The target here is a helical chemotaxis protein from an Actinomycetes bacterium, and the binder is a 67-residue minibinder. Every structure and every effect below is computed, judged at the modelled binding interface, and none has been measured.

Target sequence: MTSDPTPQAADAQRLERETSSLVEEFARLTTDLAEGITAANGSAEGEPGERVESVLSAMEALADRLGAAALEADALVASRMRPLGGEIHG
Starting binder: MEEEDEDEDEEYIKLLKRLGRLLRKQSKLLKNIIRRVRIAIDNGNLEEEKEIAEELQEEQEEIERNQ

Modelled complex:
């Protein structure tokens, strides 16, 4: 009811929470990458790539999610700087 | 009315702009890390792989010490 945030405030708050989650995952994956490389360099069998490749794939997905979230932030800013389709023209 | 809407909107616009800059920076940094690692693997450059791992660990430790 009146305690609900506006749609614009809700979108910004959601994106802020998503950003925090993505940044935490960034730190986790870079740590995993460093550990994977270190473990791989200790292996004599030449199978260093499976753990490292798995982490790299997750990092690629995260980079895409970060980019998409950045575009969403841009779109939200643009919508508020241009005439809106009915929400503010009341 | 307009005063109230403008103050709240400007605050959220500033937040969104800051989030966008942070997100793009992190995406670019991550892509650069991925690229360096894949090139090192493709070239069989184990010393570069080790350097990357050490840089990542040192950066994390530095952040923790400065907080």
């Amino acid at each position: 009811m009146t305690s609900d945030p506006t749609p614009q405030a809700a979108d910004a708050q959601r994106l802020e929470r998503e950003t925090s989650s993505l940044v935490e995952e960034f730190a986790r994956l870079t740590t995993d990458l460093a550990e994977g490389i270190t473990a791989a360099n200790g292996s004599a069998e030449g199978e260093p790539g499976e753990r490292v490749e798995s982490v790299l794939s997750a990092m690629e997905a995260l980079a895409d999610r970060l980019g998409a979230a950045a575009l969403e932030a841009d779109a939200l800013v643009a919508s508020r700087m241009r005439p809106l389709g009915g929400e503010i023209h009341g | 009315m307009e005063e109230e809407d403008e103050d709240e909107d400007e605050e959220y616009i500033k937040l969104l702009k800051r989030l966008g800059r942070l997100l793009r920076k992190q995406s670019k940094l991550l892509k650069n890390i991925i690229r360096r690692v894949r090139i090192a693997i493709d070239n069989g450059n184990l010393e570069e792989e080790k350097e990357i791992a050490e840089e990542l660990q040192e950066e994390q430790e530095e952040i923790e010490r400065n907080q």

The starting design is a pair of helices. Its long first helix does most of the work, lying along two helical stretches of the target. Near one end, the binder's Asp9 forms a salt bridge with the target's Arg80. Further along, Leu16, Leu19, Leu23, Leu30 and Ile34 press into a largely greasy groove, where they meet target residues such as Leu76, Leu66, Phe26 and Met59. Arg24 and Arg38 add salt bridges to the target's Asp74, Glu53 and Glu60. The second helix makes a smaller contact, with Ala53, Leu56 and Gln57 near the target's Thr30, Leu33, Ala34 and Ile37. This design is the first template, and each round is compared with the best design so far.

The first round changes Leu30 to Phe, in the middle of the binder's first helix. Leu30 nestles among the target's Phe26, Met59, Leu62 and Ala63. The substitution is predicted to impair binding, so Leu30 stays. Phe30 still meets Phe26, Met59 and Leu62 and adds Leu29, but it loses Ala63. A likely reason is size: the bulkier aromatic ring may fit less comfortably where leucine already fills the space.

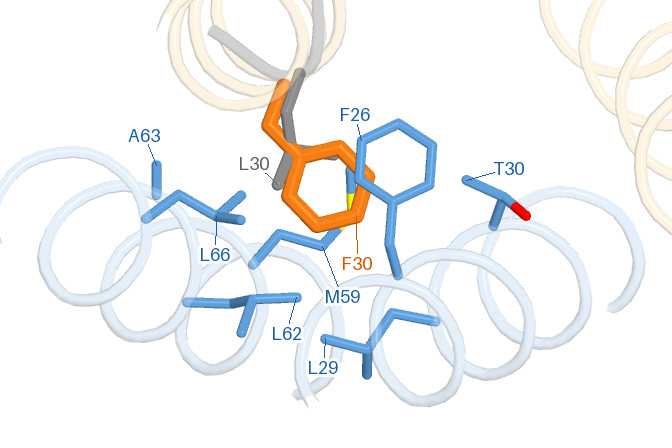
Leu30 to Phe, with the old side chain in gray, the new one in orange and target residues including Phe26, Met59, Leu62 and Ala63 in blue. Throughout, dashed lines are the polar contacts of just the one model drawn; the text goes by what most predictions agree on, which may be fewer bonds.

The next round pairs two substitutions on the first helix, Gln26 to Ala and Val37 to Glu. Gln26 lies against the target's Phe26 and Leu66, while Val37 touches only Leu56. Together they are predicted to improve binding, and both are carried into the template. Ala26 keeps both of its neighbors, and Glu37 now reaches the target's Ile37 and Val52 as well as Leu56. The longer side chain at 37 may help by covering more of the target, but the pair was tried together, so neither change can claim the credit.

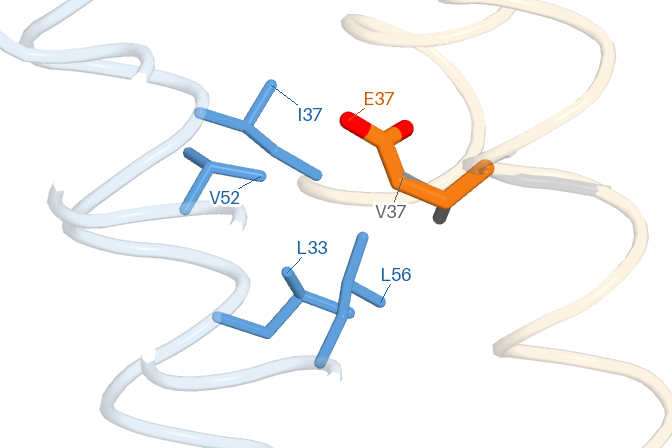
Val37 to Glu, beside the target's Leu33, Ile37, Val52 and Leu56.

Now the second helix: Glu49 to Met. In the template, Glu49 only grazes the target's Ile37 and Asn41. This single substitution is predicted to boost binding, and Met49 joins the template. It settles firmly against Ile37, a plausible gain because a nonpolar side chain suits a nonpolar neighbor better than a charged one does. The surroundings shift too: the binder's Glu37 and Ala53 pick up the target's Leu33, while Leu30 and Ile33 lose Met59.

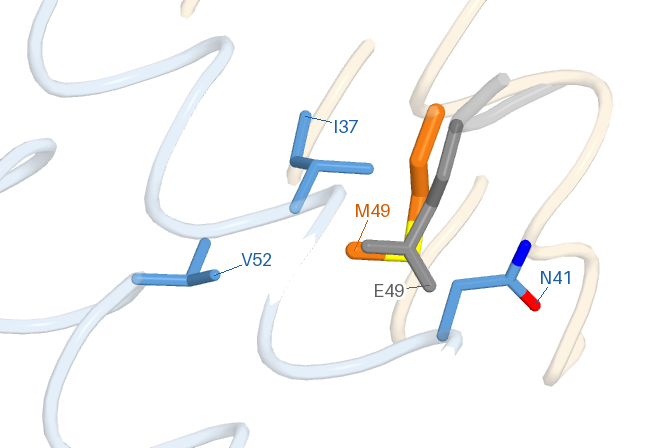
Glu49 to Met, near the target's Ile37, Asn41 and Val52.

The following round combines Ser27 to Ala with Ala53 to Leu. Ser27, on the first helix, hydrogen-bonds through its side chain to the backbone of the target's Ala63 and rests on Leu66. Ala53, on the second, touches Leu33. The pair is predicted to be neutral, and the template is unchanged. Ala27 gives up the hydrogen bond but keeps Leu66, while Leu53 spreads over Leu33, Ala34 and Ile37. The added greasy contact may simply offset the lost hydrogen bond, though the pair alone cannot show it.

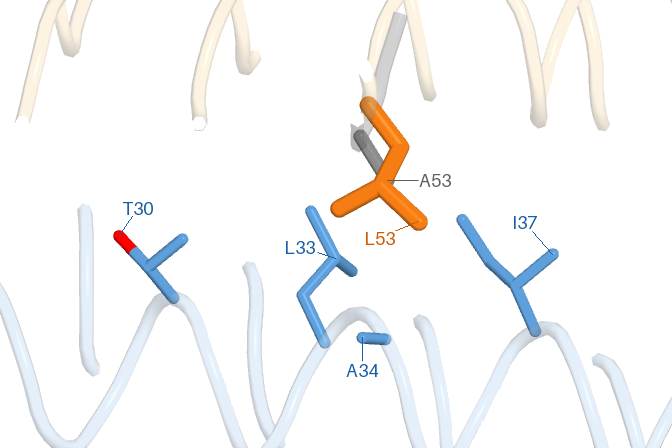
Ala53 to Leu, facing the target's Thr30, Leu33, Ala34 and Ile37.

Next come Leu29 to Lys, on the first helix, and Leu56 to Arg, on the second. Both leucines lean on the target's Phe26, and Leu56 also touches Thr30. The combination ranks far worse and is dropped. Lys29 has no steady contact with the target, and Arg56 meets Thr30 and Leu33 but not Phe26. Losing two nonpolar contacts to the same aromatic ring is a reasonable explanation. The binder's Lys31 does gain a salt bridge with the target's Asp64, but Asp9 loses its own with Arg80. How much each substitution contributes remains open.

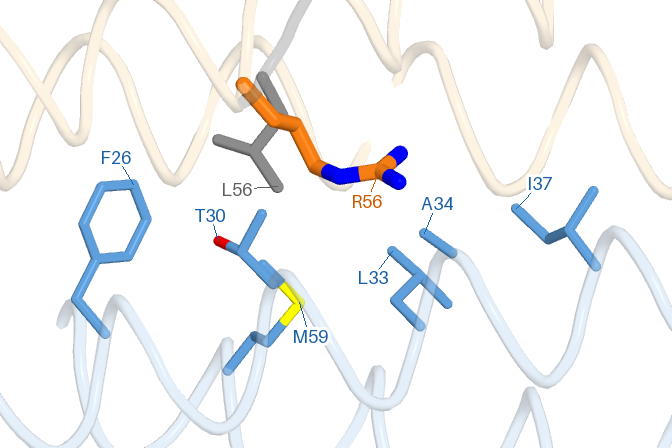
Leu56 to Arg, near the target's Phe26, Thr30, Leu33 and Ile37.

Position 56 returns, this time as Leu56 to Glu, alongside Leu19 to Lys on the first helix. Leu19 lies over the target's Leu15, Glu16 and Thr19, and Leu56 again sits by Phe26 and Thr30. Predicted binding barely moves, so both leucines remain. Lys19 keeps Glu16 and Thr19, and its positive charge suits Glu16. Glu56 holds on to Phe26 and Thr30, adding a hydrogen bond to the latter. With those main contacts retained, a level result is understandable, though it speaks only for the pair.

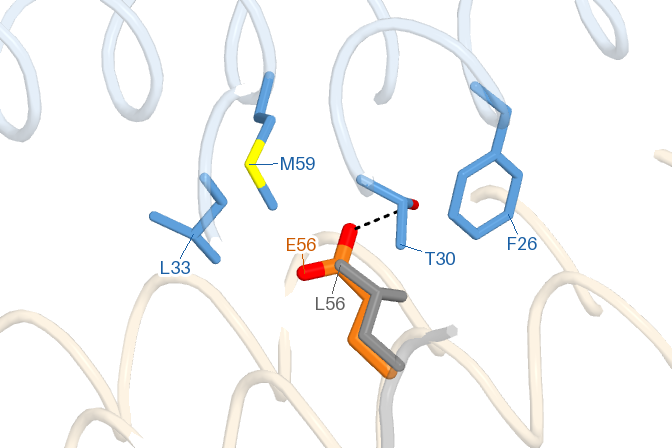
Leu56 to Glu, beside the target's Phe26, Thr30, Leu33 and Met59.

At the very end of the binder, in a loop, Gln67 becomes Asn. Gln67 makes only fleeting contact with the target's Thr19, Ser20 and Val23. The change is predicted to be neutral, and Gln67 stays. Asn67 brushes the same three residues just as lightly. The two side chains carry the same polar group and differ only in length, so little was likely to change at such a loose spot.

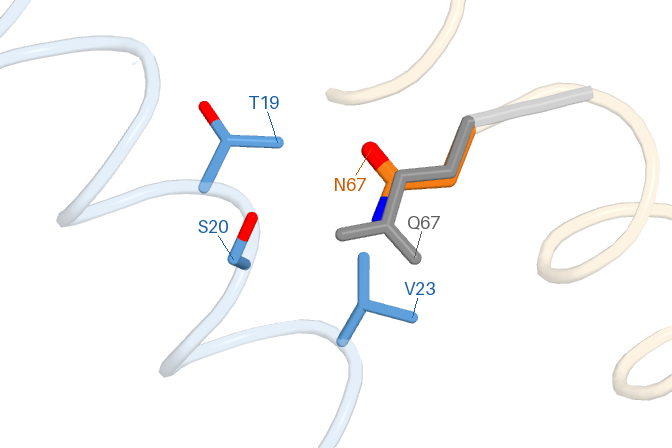
Gln67 to Asn, close to the target's Thr19, Ser20 and Val23.

Back in the first helix, Ile34 to Met tests a residue that sits against the target's Met59 and Glu60. The outcome is a tie, and the template keeps Ile34. Met34 touches the same two residues, and nearby Leu30 regains Met59. Both side chains are nonpolar and of similar size, which probably explains why one stands in for the other.

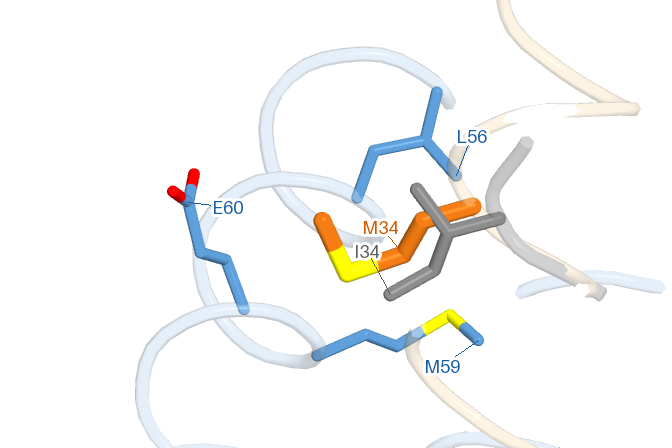
Ile34 to Met, with the target's Leu56, Met59 and Glu60.

Another pair follows: Glu37 to His on the first helix and Leu46 to Phe on the second. Glu37 lies against the target's Leu33 and Leu56, and Leu46 against Asn41. The double substitution is predicted to make no real difference, and neither half is kept. His37 covers Leu33, Ile37 and Leu56, while Phe46 only skims Asn41. Histidine is still large enough to span this patch, which may balance the weaker contact at 46.

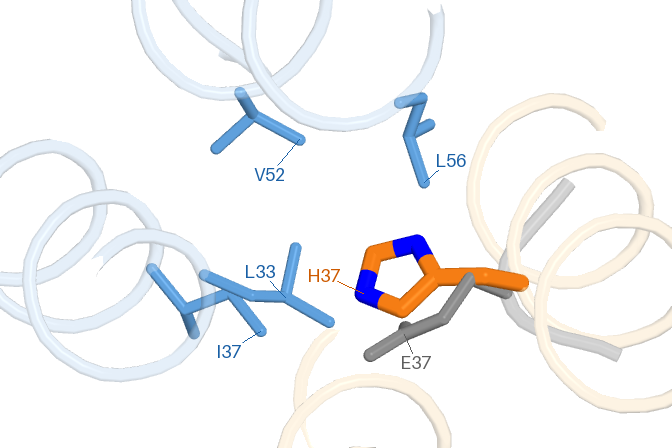
Glu37 to His, near the target's Leu33, Ile37, Val52 and Leu56.

Arg24, on the first helix, holds a salt bridge with the target's Asp74. Here it becomes Ile. Despite the loss of that charge pair, the new version ranks level with the template, and Arg24 remains. Ile24 rests on the target's Ala70 instead. One nonpolar contact may be making up for the missing salt bridge.

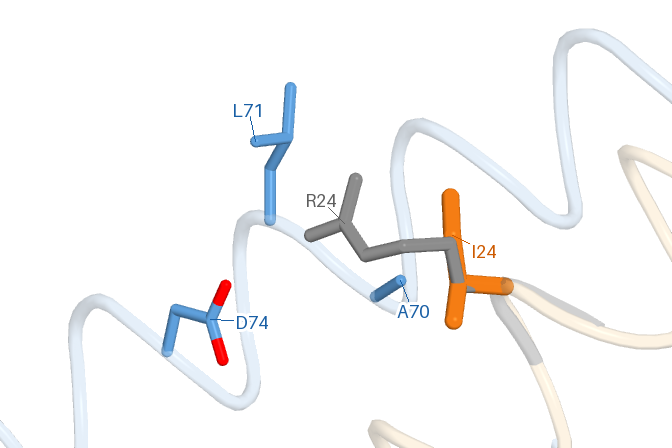
Arg24 to Ile, beside the target's Ala70, Leu71 and Asp74.

Glu37 to Ser is tried alone, from the same starting contacts with the target's Leu33 and Leu56. It is predicted to diminish binding strongly, and Glu37 stays. Ser37 reaches only Leu56. Around it, the binder's Ala53 loses Leu33, and Leu56 loses the target's Phe26. Serine is probably too short to cover this patch, whereas the larger glutamate and histidine both reach across it.

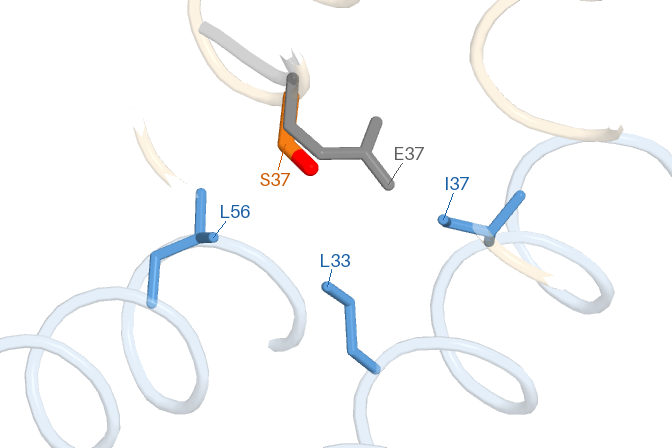
Glu37 to Ser, near the target's Leu33, Ile37 and Leu56.

Arg24 is next changed to Ser, again putting the salt bridge with the target's Asp74 at stake. This substitution, too, is predicted to be neutral, and the template does not change. Ser24 has only a glancing contact with Ala70. Since it replaces the salt bridge with almost nothing, that charge pair seems to add little here, perhaps because it lies in an exposed place.

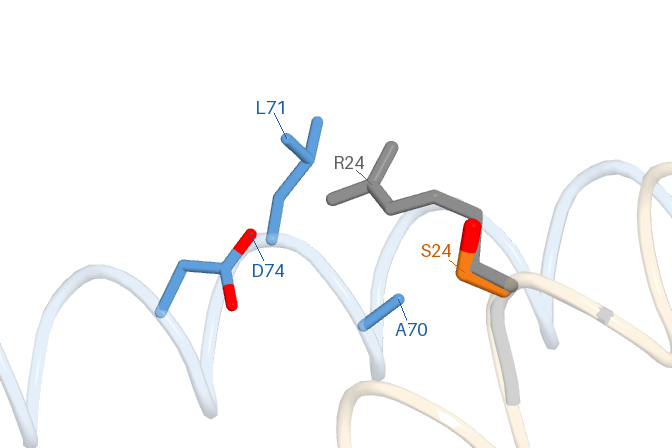
Arg24 to Ser, with the target's Ala70, Leu71 and Asp74.

Leu16 to Ile comes from the greasy side of the first helix, where Leu16 meets the target's Ala12, Leu76 and Val77. Binding is predicted to hold steady, and Leu16 is retained. Ile16 keeps all three contacts and adds Leu15 and Ala73, while the binder's Leu15 loses Glu16. The two side chains have the same size and greasiness, so an even result makes sense.

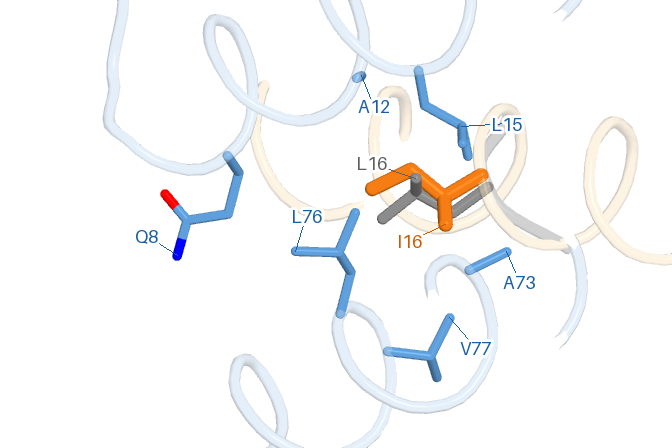
Leu16 to Ile, among the target's Ala12, Leu15, Ala73, Leu76 and Val77.

This round joins Arg24 to Leu with Ile63 to His, near the end of the second helix. Arg24 pairs with the target's Asp74, and Ile63 lies on Phe26. Together they rank worse, so both original residues stay. Leu24 just grazes Ala70, and His63 has no steady contact. Because Ile and Ser at 24 were each neutral alone, suspicion falls on losing the nonpolar contact between Ile63 and Phe26, but no round tests that change by itself.

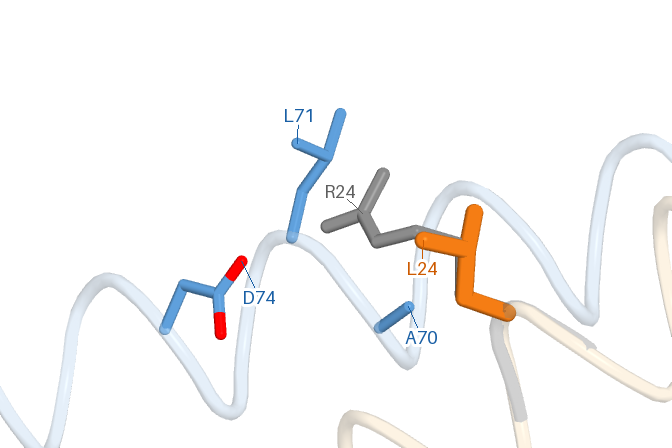
Arg24 to Leu, beside the target's Ala70, Leu71 and Asp74.

Two more first-helix substitutions arrive together, Asp9 to Gln and Lys17 to Phe. Asp9 has its salt bridge with the target's Arg80, and Lys17 lies against Val77. The pair is predicted to be neutral and is not adopted. Gln9 stays on Arg80, now with a hydrogen bond to its backbone, while Phe17 scarcely meets Val77. The new hydrogen bond may stand in for the lost charge pair.

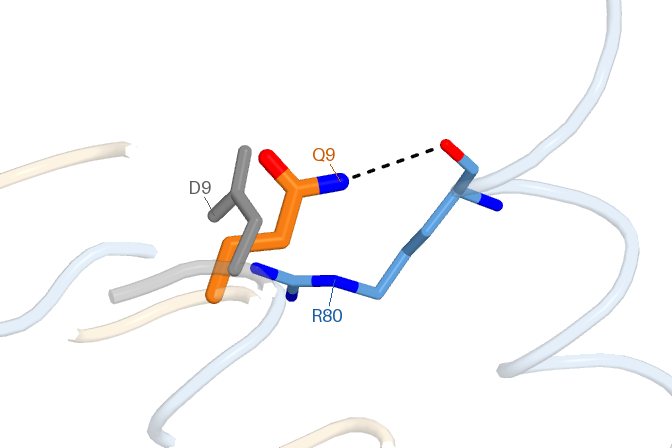
Asp9 to Gln, facing the target's Arg80.

Ser27 to Ala now appears alone, removing the side-chain hydrogen bond to the backbone of the target's Ala63 while Leu66 sits alongside. It ranks about equal to the template, which keeps Ser27. Ala27 rests on both Ala63 and Leu66, and the binder's Leu23 and Leu30 gain Leu66 and Met59. Small nonpolar contacts probably make up for the hydrogen bond.

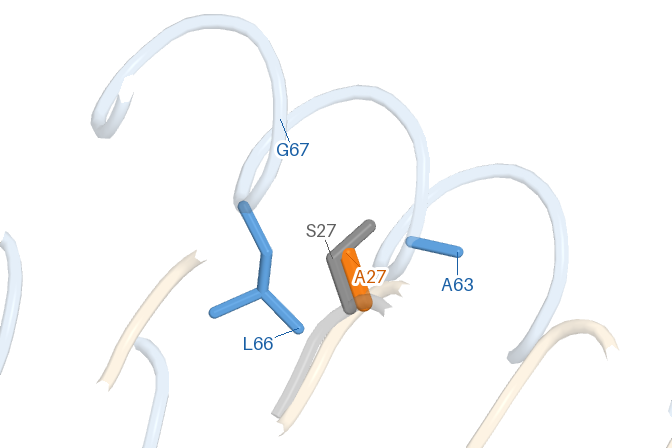
Ser27 to Ala, near the target's Ala63, Leu66 and Gly67.

The best design overall is therefore the starting binder with three substitutions: Gln26 to Ala, Val37 to Glu and Glu49 to Met. It is predicted to bind better than the start, with a confidently modelled interface.

Final binder: MEEEDEDEDEEYIKLLKRLGRLLRKASKLLKNIIRRERIAIDNGNLEEMKEIAEELQEEQEEIERNQ

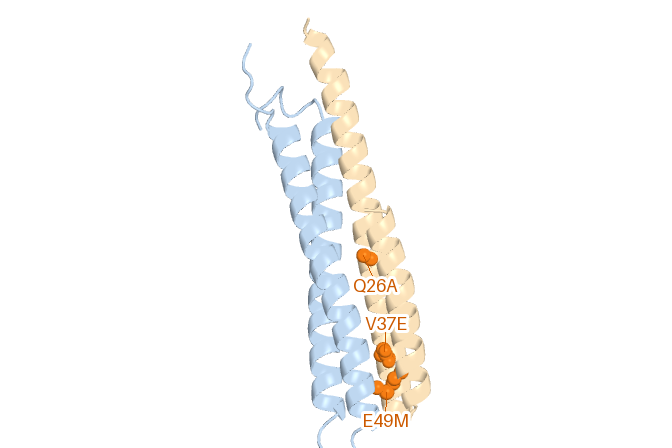
The whole final complex, with the target in pale blue, the binder in pale orange and the side chains that differ from the start as orange spheres.

What does this target want from a binder? The predictions favor a long helix with a nonpolar face lying in the groove. Positions 16 and 34 need medium-sized greasy side chains, but the exact shape matters little: Leu or Ile serves at 16, Ile or Met at 34. Position 30 is stricter, favoring Leu over the bulkier Phe.

At the far end of that helix, position 37 favors a side chain with reach. Glu does well and Ser does badly, while His holds level in a paired test. On the second helix, Met at 49 is the clearest single gain, placing a nonpolar side chain against the target's Ile37.

The target's Phe26 deserves nonpolar company, from Leu29, Leu56 and Ile63. Changes that strip contacts from it tend to rank worse, although those at 29, 56 and 63 were only tested in pairs, and Glu at 56 was tolerated alongside Lys19.

Polar links look more negotiable. The salt bridge from position 24 and the side-chain hydrogen bond from position 27 can each go at little predicted cost, and the loop end at 67 hardly matters. The predictions advise against a bulky ring at 30, a short side chain at 37, and giving up several contacts with Phe26 at once.